Interviewer: What is the target?

Designer: A winged helix family transcriptional regulator from Enterobacter, possibly just one domain of it. The site is mostly strands and neighbouring loops.

Interviewer: The target's sequence is: MEHVKSELYGYKIGKNLLYHVSGSAILNIDNVQHRDRSQRVCIRLRKTMAVLLEYLLSHAEKGLISDTELISKIWEENGLKGSSARLWQVMSALKKKIDDAGCEQDVIFRVNGEGYMLRETLISALYQSSEPHGLQMSYKKYDAR

The starting design, a 75-residue minibinder, is: HEEIINAIVTIELPNGEYVARQFEGTEKEVYEFMKKFLDEVKKEYGDVIGMSAGLENDNLRALLILQDFVKELLQ

Predicted complex (target, then binder):
């Protein structure tokens, strides 16, 4: 641990979904052992929705997360104007994307008049190794022109 | 004996999308699964942009092993 760092890779959601942090994308995790012609799912999230989902996932064990907290953290602390209506719109779209990706259970619950909760038993953080000097931790082919 | 690694591996496609698979096994088994996965993606999509892997546990030894595998496979 002293000289090697880990960093957040993403979150496993339910049985078969991955939120991939560097790609800001919800993916299905293909099970190679079951030779199903499983449909590939890759849903990229816009910035505000990605920030919202990452906040929710990182605080899944907190229990209730109030509307006021979400508006502050997702909008106001990022220099944006927030509102209950904007929160509701983005949250509704996010819940639909998770459902469309094939999550069998509801992950995000509305608590009327107060805020939202996550089903934390469906959420696992995933980690990857980080380079000590700040280089990218994923390896990509470089296509020089 | 050998440590069992349960890894989730993603590959970035040329169109900016991703595919992901989960593998469990010894170091050798996981390497072979990652290699097969990469080969399958290259056959289906022509090329790959990148590859990465993660674990549910903060197991530094396993994380470094996965990092080394990714580096080797993408060379």
């Amino acid at each position: 641990m002293e000289h090697v760092k880990s960093e957040l890779y993403g979150y496993k959601i339910g049985k078969n979904l991955l939120y991939h942090v560097s790609g800001s994308a919800i993916l299905n995790i293909d099970n190679v052992q079951h030779r199903d012609r499983s449909q590939r799912v890759c849903i990229r999230l816009r910035k505000t929705m990605a920030v919202l989902l990452e906040y929710l996932l990182s605080h899944a064990e907190k229990g209730l997360i109030s509307d006021t907290e979400l508006i502050s953290k997702i909008w106001e602390e990022n220099g944006l104007k927030g509102s209950s209506a904007r929160l509701w719109q983005v949250m509704s779209a996010l819940k639909k994307k998770i459902d469309d990706a094939g999550c069998e259970q509801d992950v995000i619950f509305r608590v009327n008049g107060e805020g939202y909760m996550l089903r934390e038993t469906l959420i696992s953080a995933l980690y990857q190794s980080s380079e000590p000097h700040g280089l990218q931790m994923s390896y990509k082919k470089y296509d020089a022109r | 004996h050998e440590e069992i690694i349960n890894a989730i591996v993603t590959i970035e496609l040329p169109n900016g999308e991703y595919v992901a698979r989960q593998f469990e096994g010894t170091e050798k088994e996981v390497y072979e699964f990652m290699k097969k996965f990469l080969d399958e993606v290259k056959k289906e999509y022509g090329d790959v942009i990148g590859m990465s892997a993660g674990l549910e546990n903060d197991n530094l030894r396993a994380l470094l092993i996965l990092q080394d595998f990714v580096k080797e496979l993408l060379q």

How much of this is measured?

Designer: Nothing: the structures and every effect on binding are a model's informed guesses.

Interviewer: The first step is T10V. On the binder's first strand, Thr10 hydrogen-bonds to the target's Tyr9 and touches its His20. Would that be a predicted gain or loss?

Designer: A large loss. The binder settles in a different pose, with Val10 against the target's Ile29. Valine has threonine's shape without its hydroxyl, which probably helps fix the binder against Tyr9.

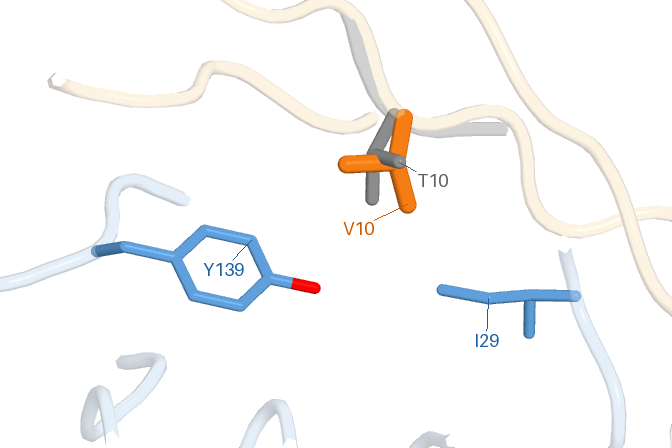
T10V near target Ile29 and Tyr139, with the old binder laid onto the new pose, the old side chain gray, the new orange and target residues blue. Throughout, dashed lines are the polar contacts of just the one model drawn; the description keeps to bonds found in a majority of the models.

Interviewer: In a binder loop, Glu56 forms a salt bridge with the target's Lys12 and touches Leu126. Will E56Q make modelled binding stronger?

Designer: No, about as strong, so it isn't kept. Gln56 still meets Leu126 but loses the salt bridge, which apparently contributes little.

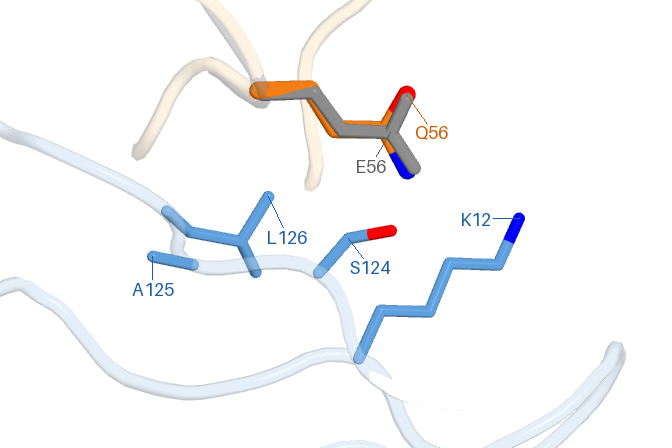
E56Q with target Lys12, Ser124 and Leu126.

Interviewer: Gln67, on the binder's second helix, hydrogen-bonds to the target's Ser129 and Glu131. Is Q67Y predicted to be neutral?

Designer: No, it's very detrimental. The model can't place the binder reliably. A rigid ring probably can't reproduce the amide's hydrogen bonds.

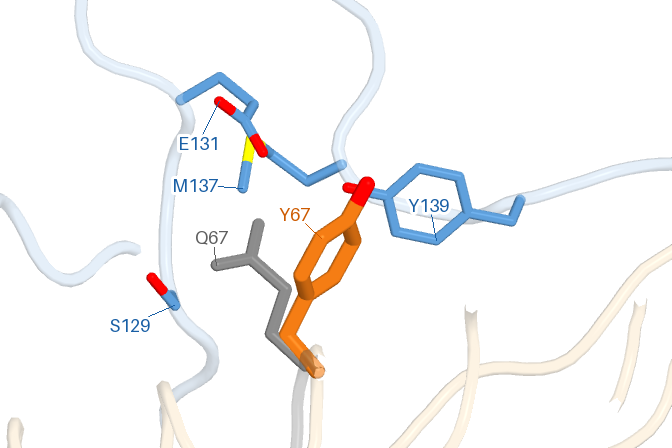
Q67Y laid onto the earlier pose, near target Ser129 and Glu131.

Interviewer: On that helix, Leu64 rests against the target's Val4. Is L64F an expected gain or loss?

Designer: A heavy loss, with no dependable binding arrangement. Both side chains are hydrophobic, so the ring's size or shape may be the trouble.

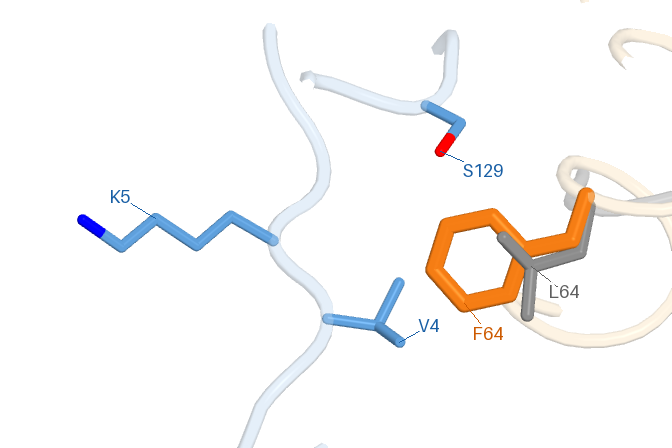
L64F laid onto the earlier pose, near target Val4 and Lys5.

Interviewer: Back to the binder's Gln67 and its bonds to Ser129 and Glu131. Will Q67A strengthen predicted binding?

Designer: No, it weakens it greatly, and the pose becomes uncertain. Alanine is small, so bulk alone can't explain this position. The missing amide could explain both results.

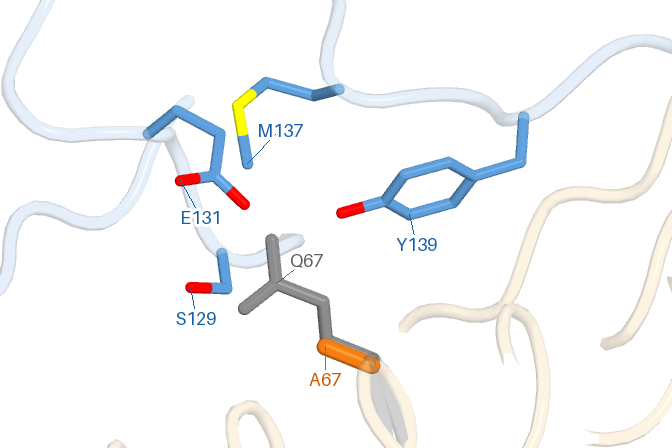
Q67A laid onto the earlier pose, near target Ser129 and Glu131.

Interviewer: Next, E17H with L60T. The binder's Glu17, on strand two, pairs with the target's Arg40 and touches Cys42, while Leu60, on helix two, meets Val4. Is that neutral in the model?

Designer: No, it's highly detrimental, and no clear pose emerges. A negative charge and some hydrophobic surface go together, so either could be responsible.

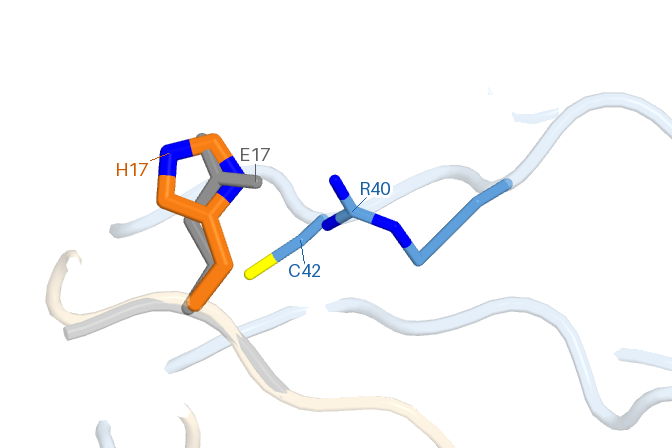
E17H laid onto the earlier pose, near target Arg40 and Cys42.

Interviewer: What about F23L with K71E? Phe23, on the binder's second strand, touches the target's Val32, and Lys71, on helix two, has no steady partner. A predicted gain or loss?

Designer: A big loss, with the placement in doubt. Leucine may cover Val32 less well, or the new negative charge may repel the target's Glu131. This step can't separate them.

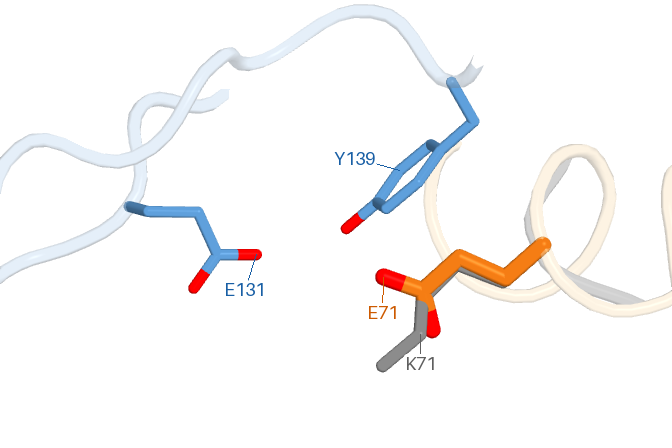
K71E laid onto the earlier pose, near target Glu131 and Tyr139.

Interviewer: Arg21, also on strand two, forms a salt bridge with the target's Asp30 and lies against Val32. Will R21H tighten computed binding?

Designer: No, it comes out far weaker, without a trustworthy pose. Histidine is shorter and mostly uncharged, so it's probably a poor partner for Asp30.

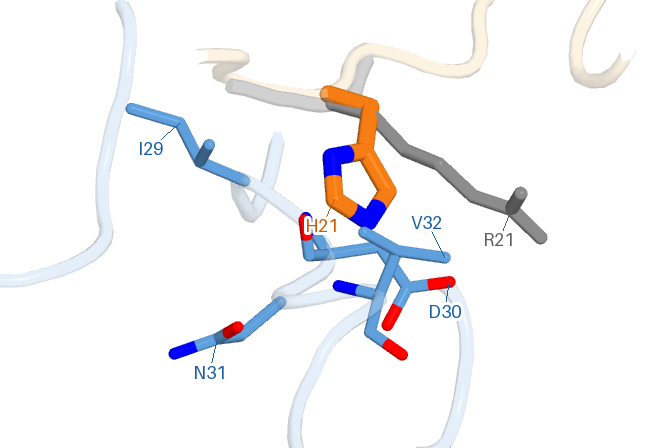
R21H laid onto the earlier pose, near target Asp30 and Val32.

Interviewer: Now Y18R with D58E. The binder's Tyr18, on strand two, lies across the target's His20, Gly23 and Leu27, and its loop residue Asp58 hydrogen-bonds to Ser6. Is the pair expected to be neutral?

Designer: No, it's strongly detrimental, and the model finds no convincing fit. Arginine may suit that patch less than a flat ring does, though this step alone can't assign blame.

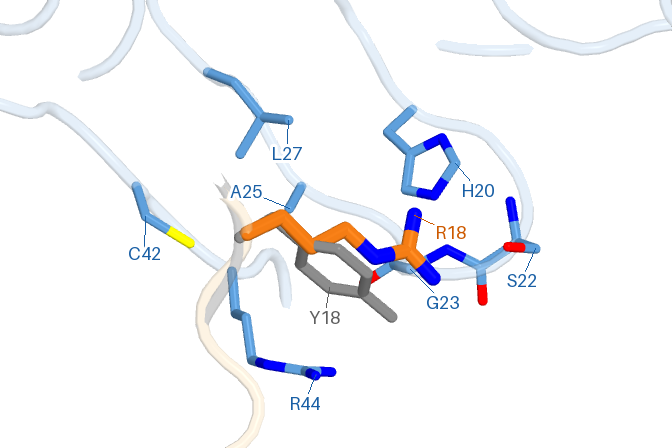
Y18R laid onto the earlier pose, near target His20, Gly23 and Leu27.

Interviewer: Then G54Y with L74F. Gly54, on the binder's third strand, grazes the target's Tyr9 and Tyr127, and Leu74, on helix two, touches Tyr139. A modelled gain or loss?

Designer: A large loss. Tyr54 contacts Tyr9, Leu126, Tyr127 and Gln128, and Phe74 still meets Tyr139. But the binder's Thr10 loses its hydrogen bonds to Tyr9, and Ser52 loses its backbone bond there. The added bulk may displace those strands, though neither change is isolated.

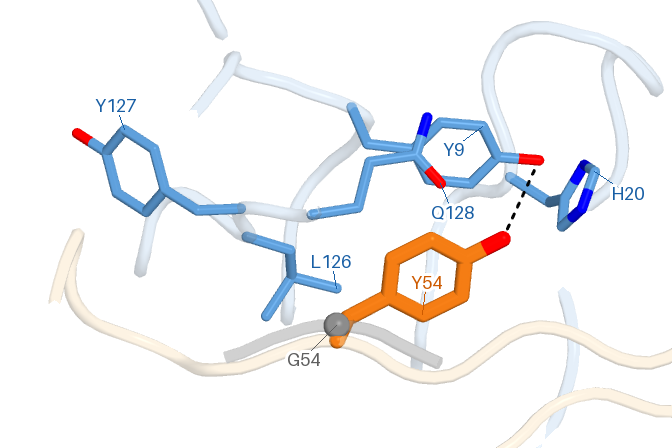
G54Y with target Tyr9, Leu126, Tyr127 and Gln128.

Interviewer: Take D58E alone, where the binder's aspartate bonds to the target's Ser6. Is it predicted to engage the target more strongly?

Designer: Yes, more strongly, and it's now the best design so far. Glu58 keeps the hydrogen bond and also nestles against Ser6 and Tyr127, probably thanks to its extra methylene. The binder's Ile8 gains contact with Lys12 too. That points to Y18R as the problem in the earlier pair.

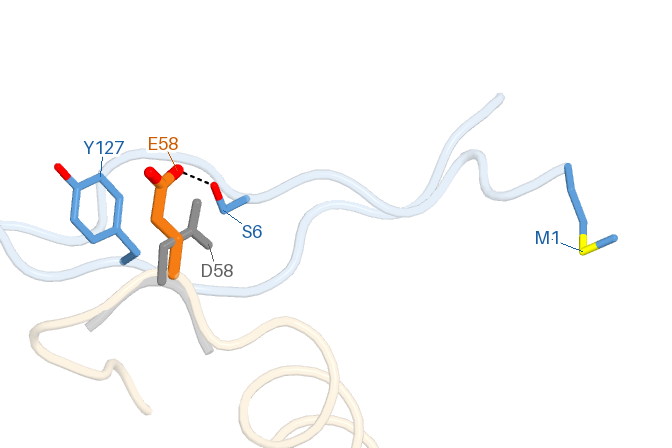
D58E with target Ser6 and Tyr127.

Interviewer: With Glu58 carried forward, consider A20P. Ala20, on the binder's second strand, bonds backbone to backbone with the target's Asp30. Is that neutral for predicted binding?

Designer: No, it's severely detrimental, leaving the pose unresolved. Proline has no backbone NH and fits strands poorly, so it likely disrupts that pairing.

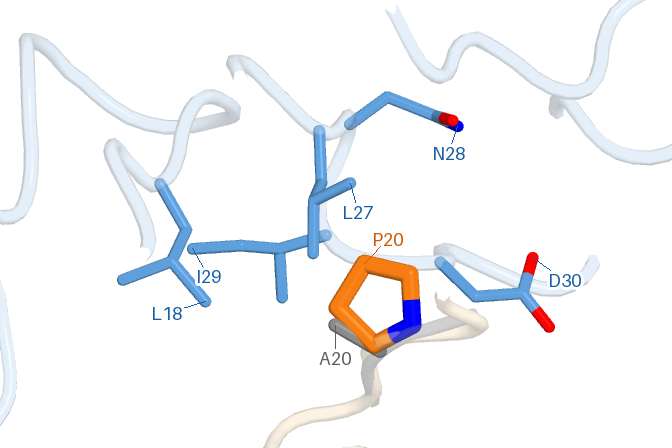
A20P laid onto the earlier pose, near target Leu27, Ile29 and Asp30.

Interviewer: Asp68, on the binder's second helix, has no lasting target contact. Would D68N be a computed gain or loss?

Designer: Neither one, so aspartate stays. Asn68 finds no steady partner either, which presumably explains the indifference.

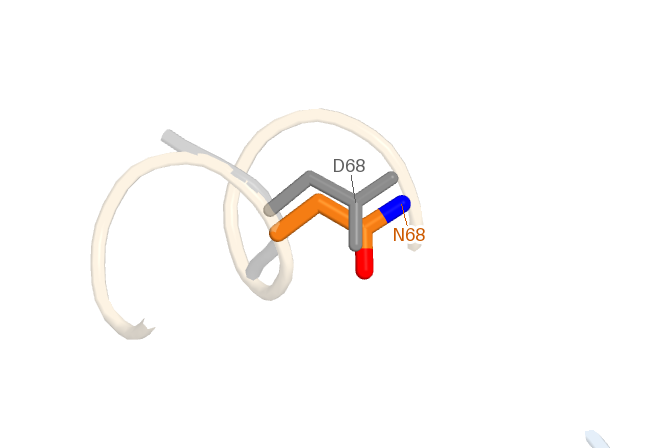
D68N, with no target residue close enough to draw.

Interviewer: Next come E17D and Y18Q. The binder's Glu17 meets the target's Arg40 and Cys42, and Tyr18 covers His20, Gly23 and Leu27. Will expected binding be stronger?

Designer: No, much weaker, and the docking is unreliable. Aspartate keeps the charge with less reach, and glutamine gives up the ring. Either could matter, since neither is tried alone.

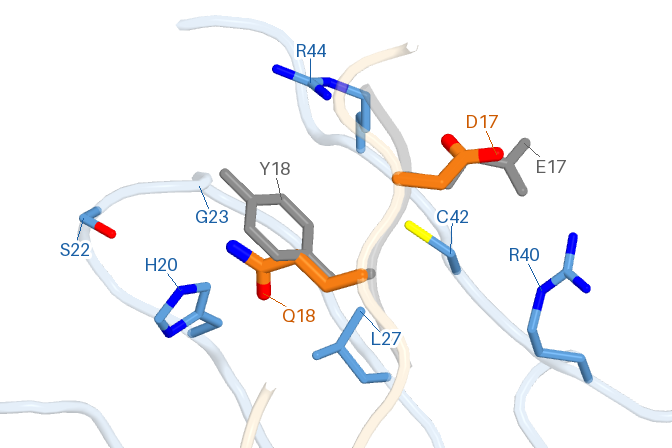
E17D and Y18Q laid onto the earlier pose, near target His20, Leu27, Arg40 and Cys42.

Interviewer: In the best design so far, Gln67 touches the target's Ser129 and Glu131, hydrogen-bonding to the latter. Is Q67H neutral in the prediction?

Designer: No, it's very detrimental, with no settled pose. Histidine can hydrogen-bond, so polarity seems insufficient. Together with tyrosine and alanine, it suggests glutamine's particular reach and geometry matter.

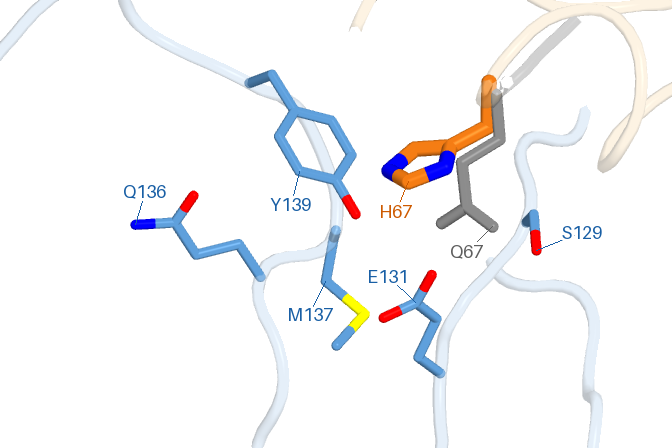
Q67H laid onto the earlier pose, near target Ser129 and Glu131.

Interviewer: How about E12Q with L55Q? Glu12, on the binder's first strand, has no steady contact, and Leu55, on the third, bonds backbone to backbone with the target's Tyr127. A predicted gain or loss?

Designer: A gain, and both carry forward in the best design so far. Gln55 keeps the backbone bond, and Gln12 just brushes the target's Arg44. Meanwhile the binder's Thr10 leaves His20, and its Tyr45 stops bonding to Arg40. These contacts don't explain the gain, and neither change can take the credit alone.

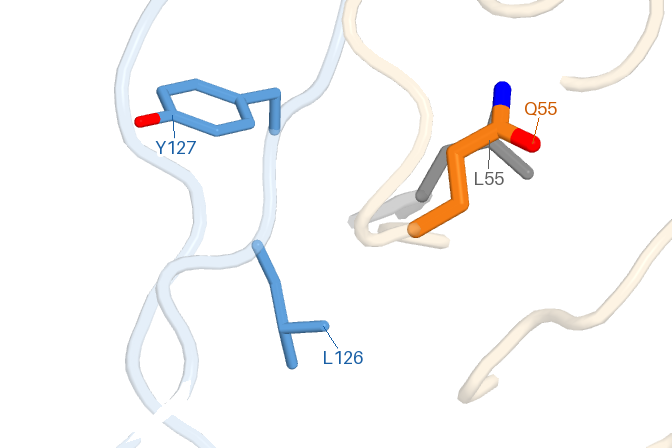
L55Q with target Leu126 and Tyr127.

Interviewer: Val19, on the binder's second strand, leans on the target's Arg40. Will V19G make modelled binding stronger?

Designer: No, weaker, so valine stays. Gly19 hardly reaches Arg40, and although the binder's Tyr18 picks up Cys42, its Ile8 loses Lys12. Glycine removes contact surface and probably loosens the strand.

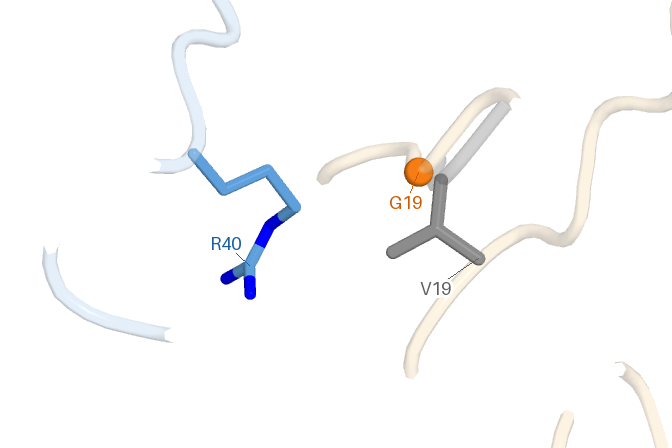
V19G with target Arg40.

Interviewer: Which design is best overall?

Designer: The one carrying E12Q, L55Q and D58E. It is predicted to bind far better than the start, with a confidently modelled interface. Its sequence is: HEEIINAIVTIQLPNGEYVARQFEGTEKEVYEFMKKFLDEVKKEYGDVIGMSAGQENENLRALLILQDFVKELLQ

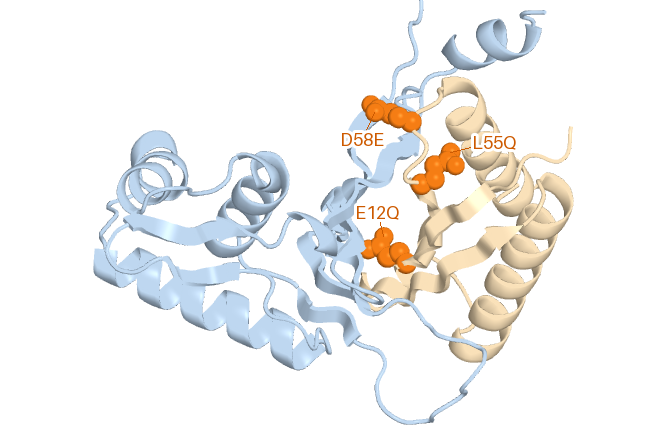
The final complex, with the target pale blue, the binder pale orange and side chains that differ from the start as orange spheres.

Interviewer: So what does this target want from a binder?

Designer: The predictions favor binder strands that make backbone bonds to the target: position 20 to Asp30, and position 55 to Tyr127, where leucine or glutamine serves. On the polar side, they favor Thr10's hydroxyl by the target's Tyr9, which Ser52 also bonds to, Arg21's positive charge facing Asp30, and Gln67's amide by Ser129. At 58, glutamate's extra reach toward Ser6 and Tyr127 is preferred to aspartate.

For close packing, they favor Val19 against the target's Arg40, Leu64 against Val4, and probably Tyr18's ring over His20, Gly23 and Leu27. Glu17 facing Arg40 and Leu60 by Val4 also look worth keeping, though they only change in pairs. The charges at binder positions 56 and 68 seem dispensable.

They argue against proline at 20 or glycine at 19 in the second strand, histidine at 21, phenylalanine at 64 and replacing Gln67. They also hint that extra bulk is a poor trade if it costs the hydrogen bonds to the target's Tyr9.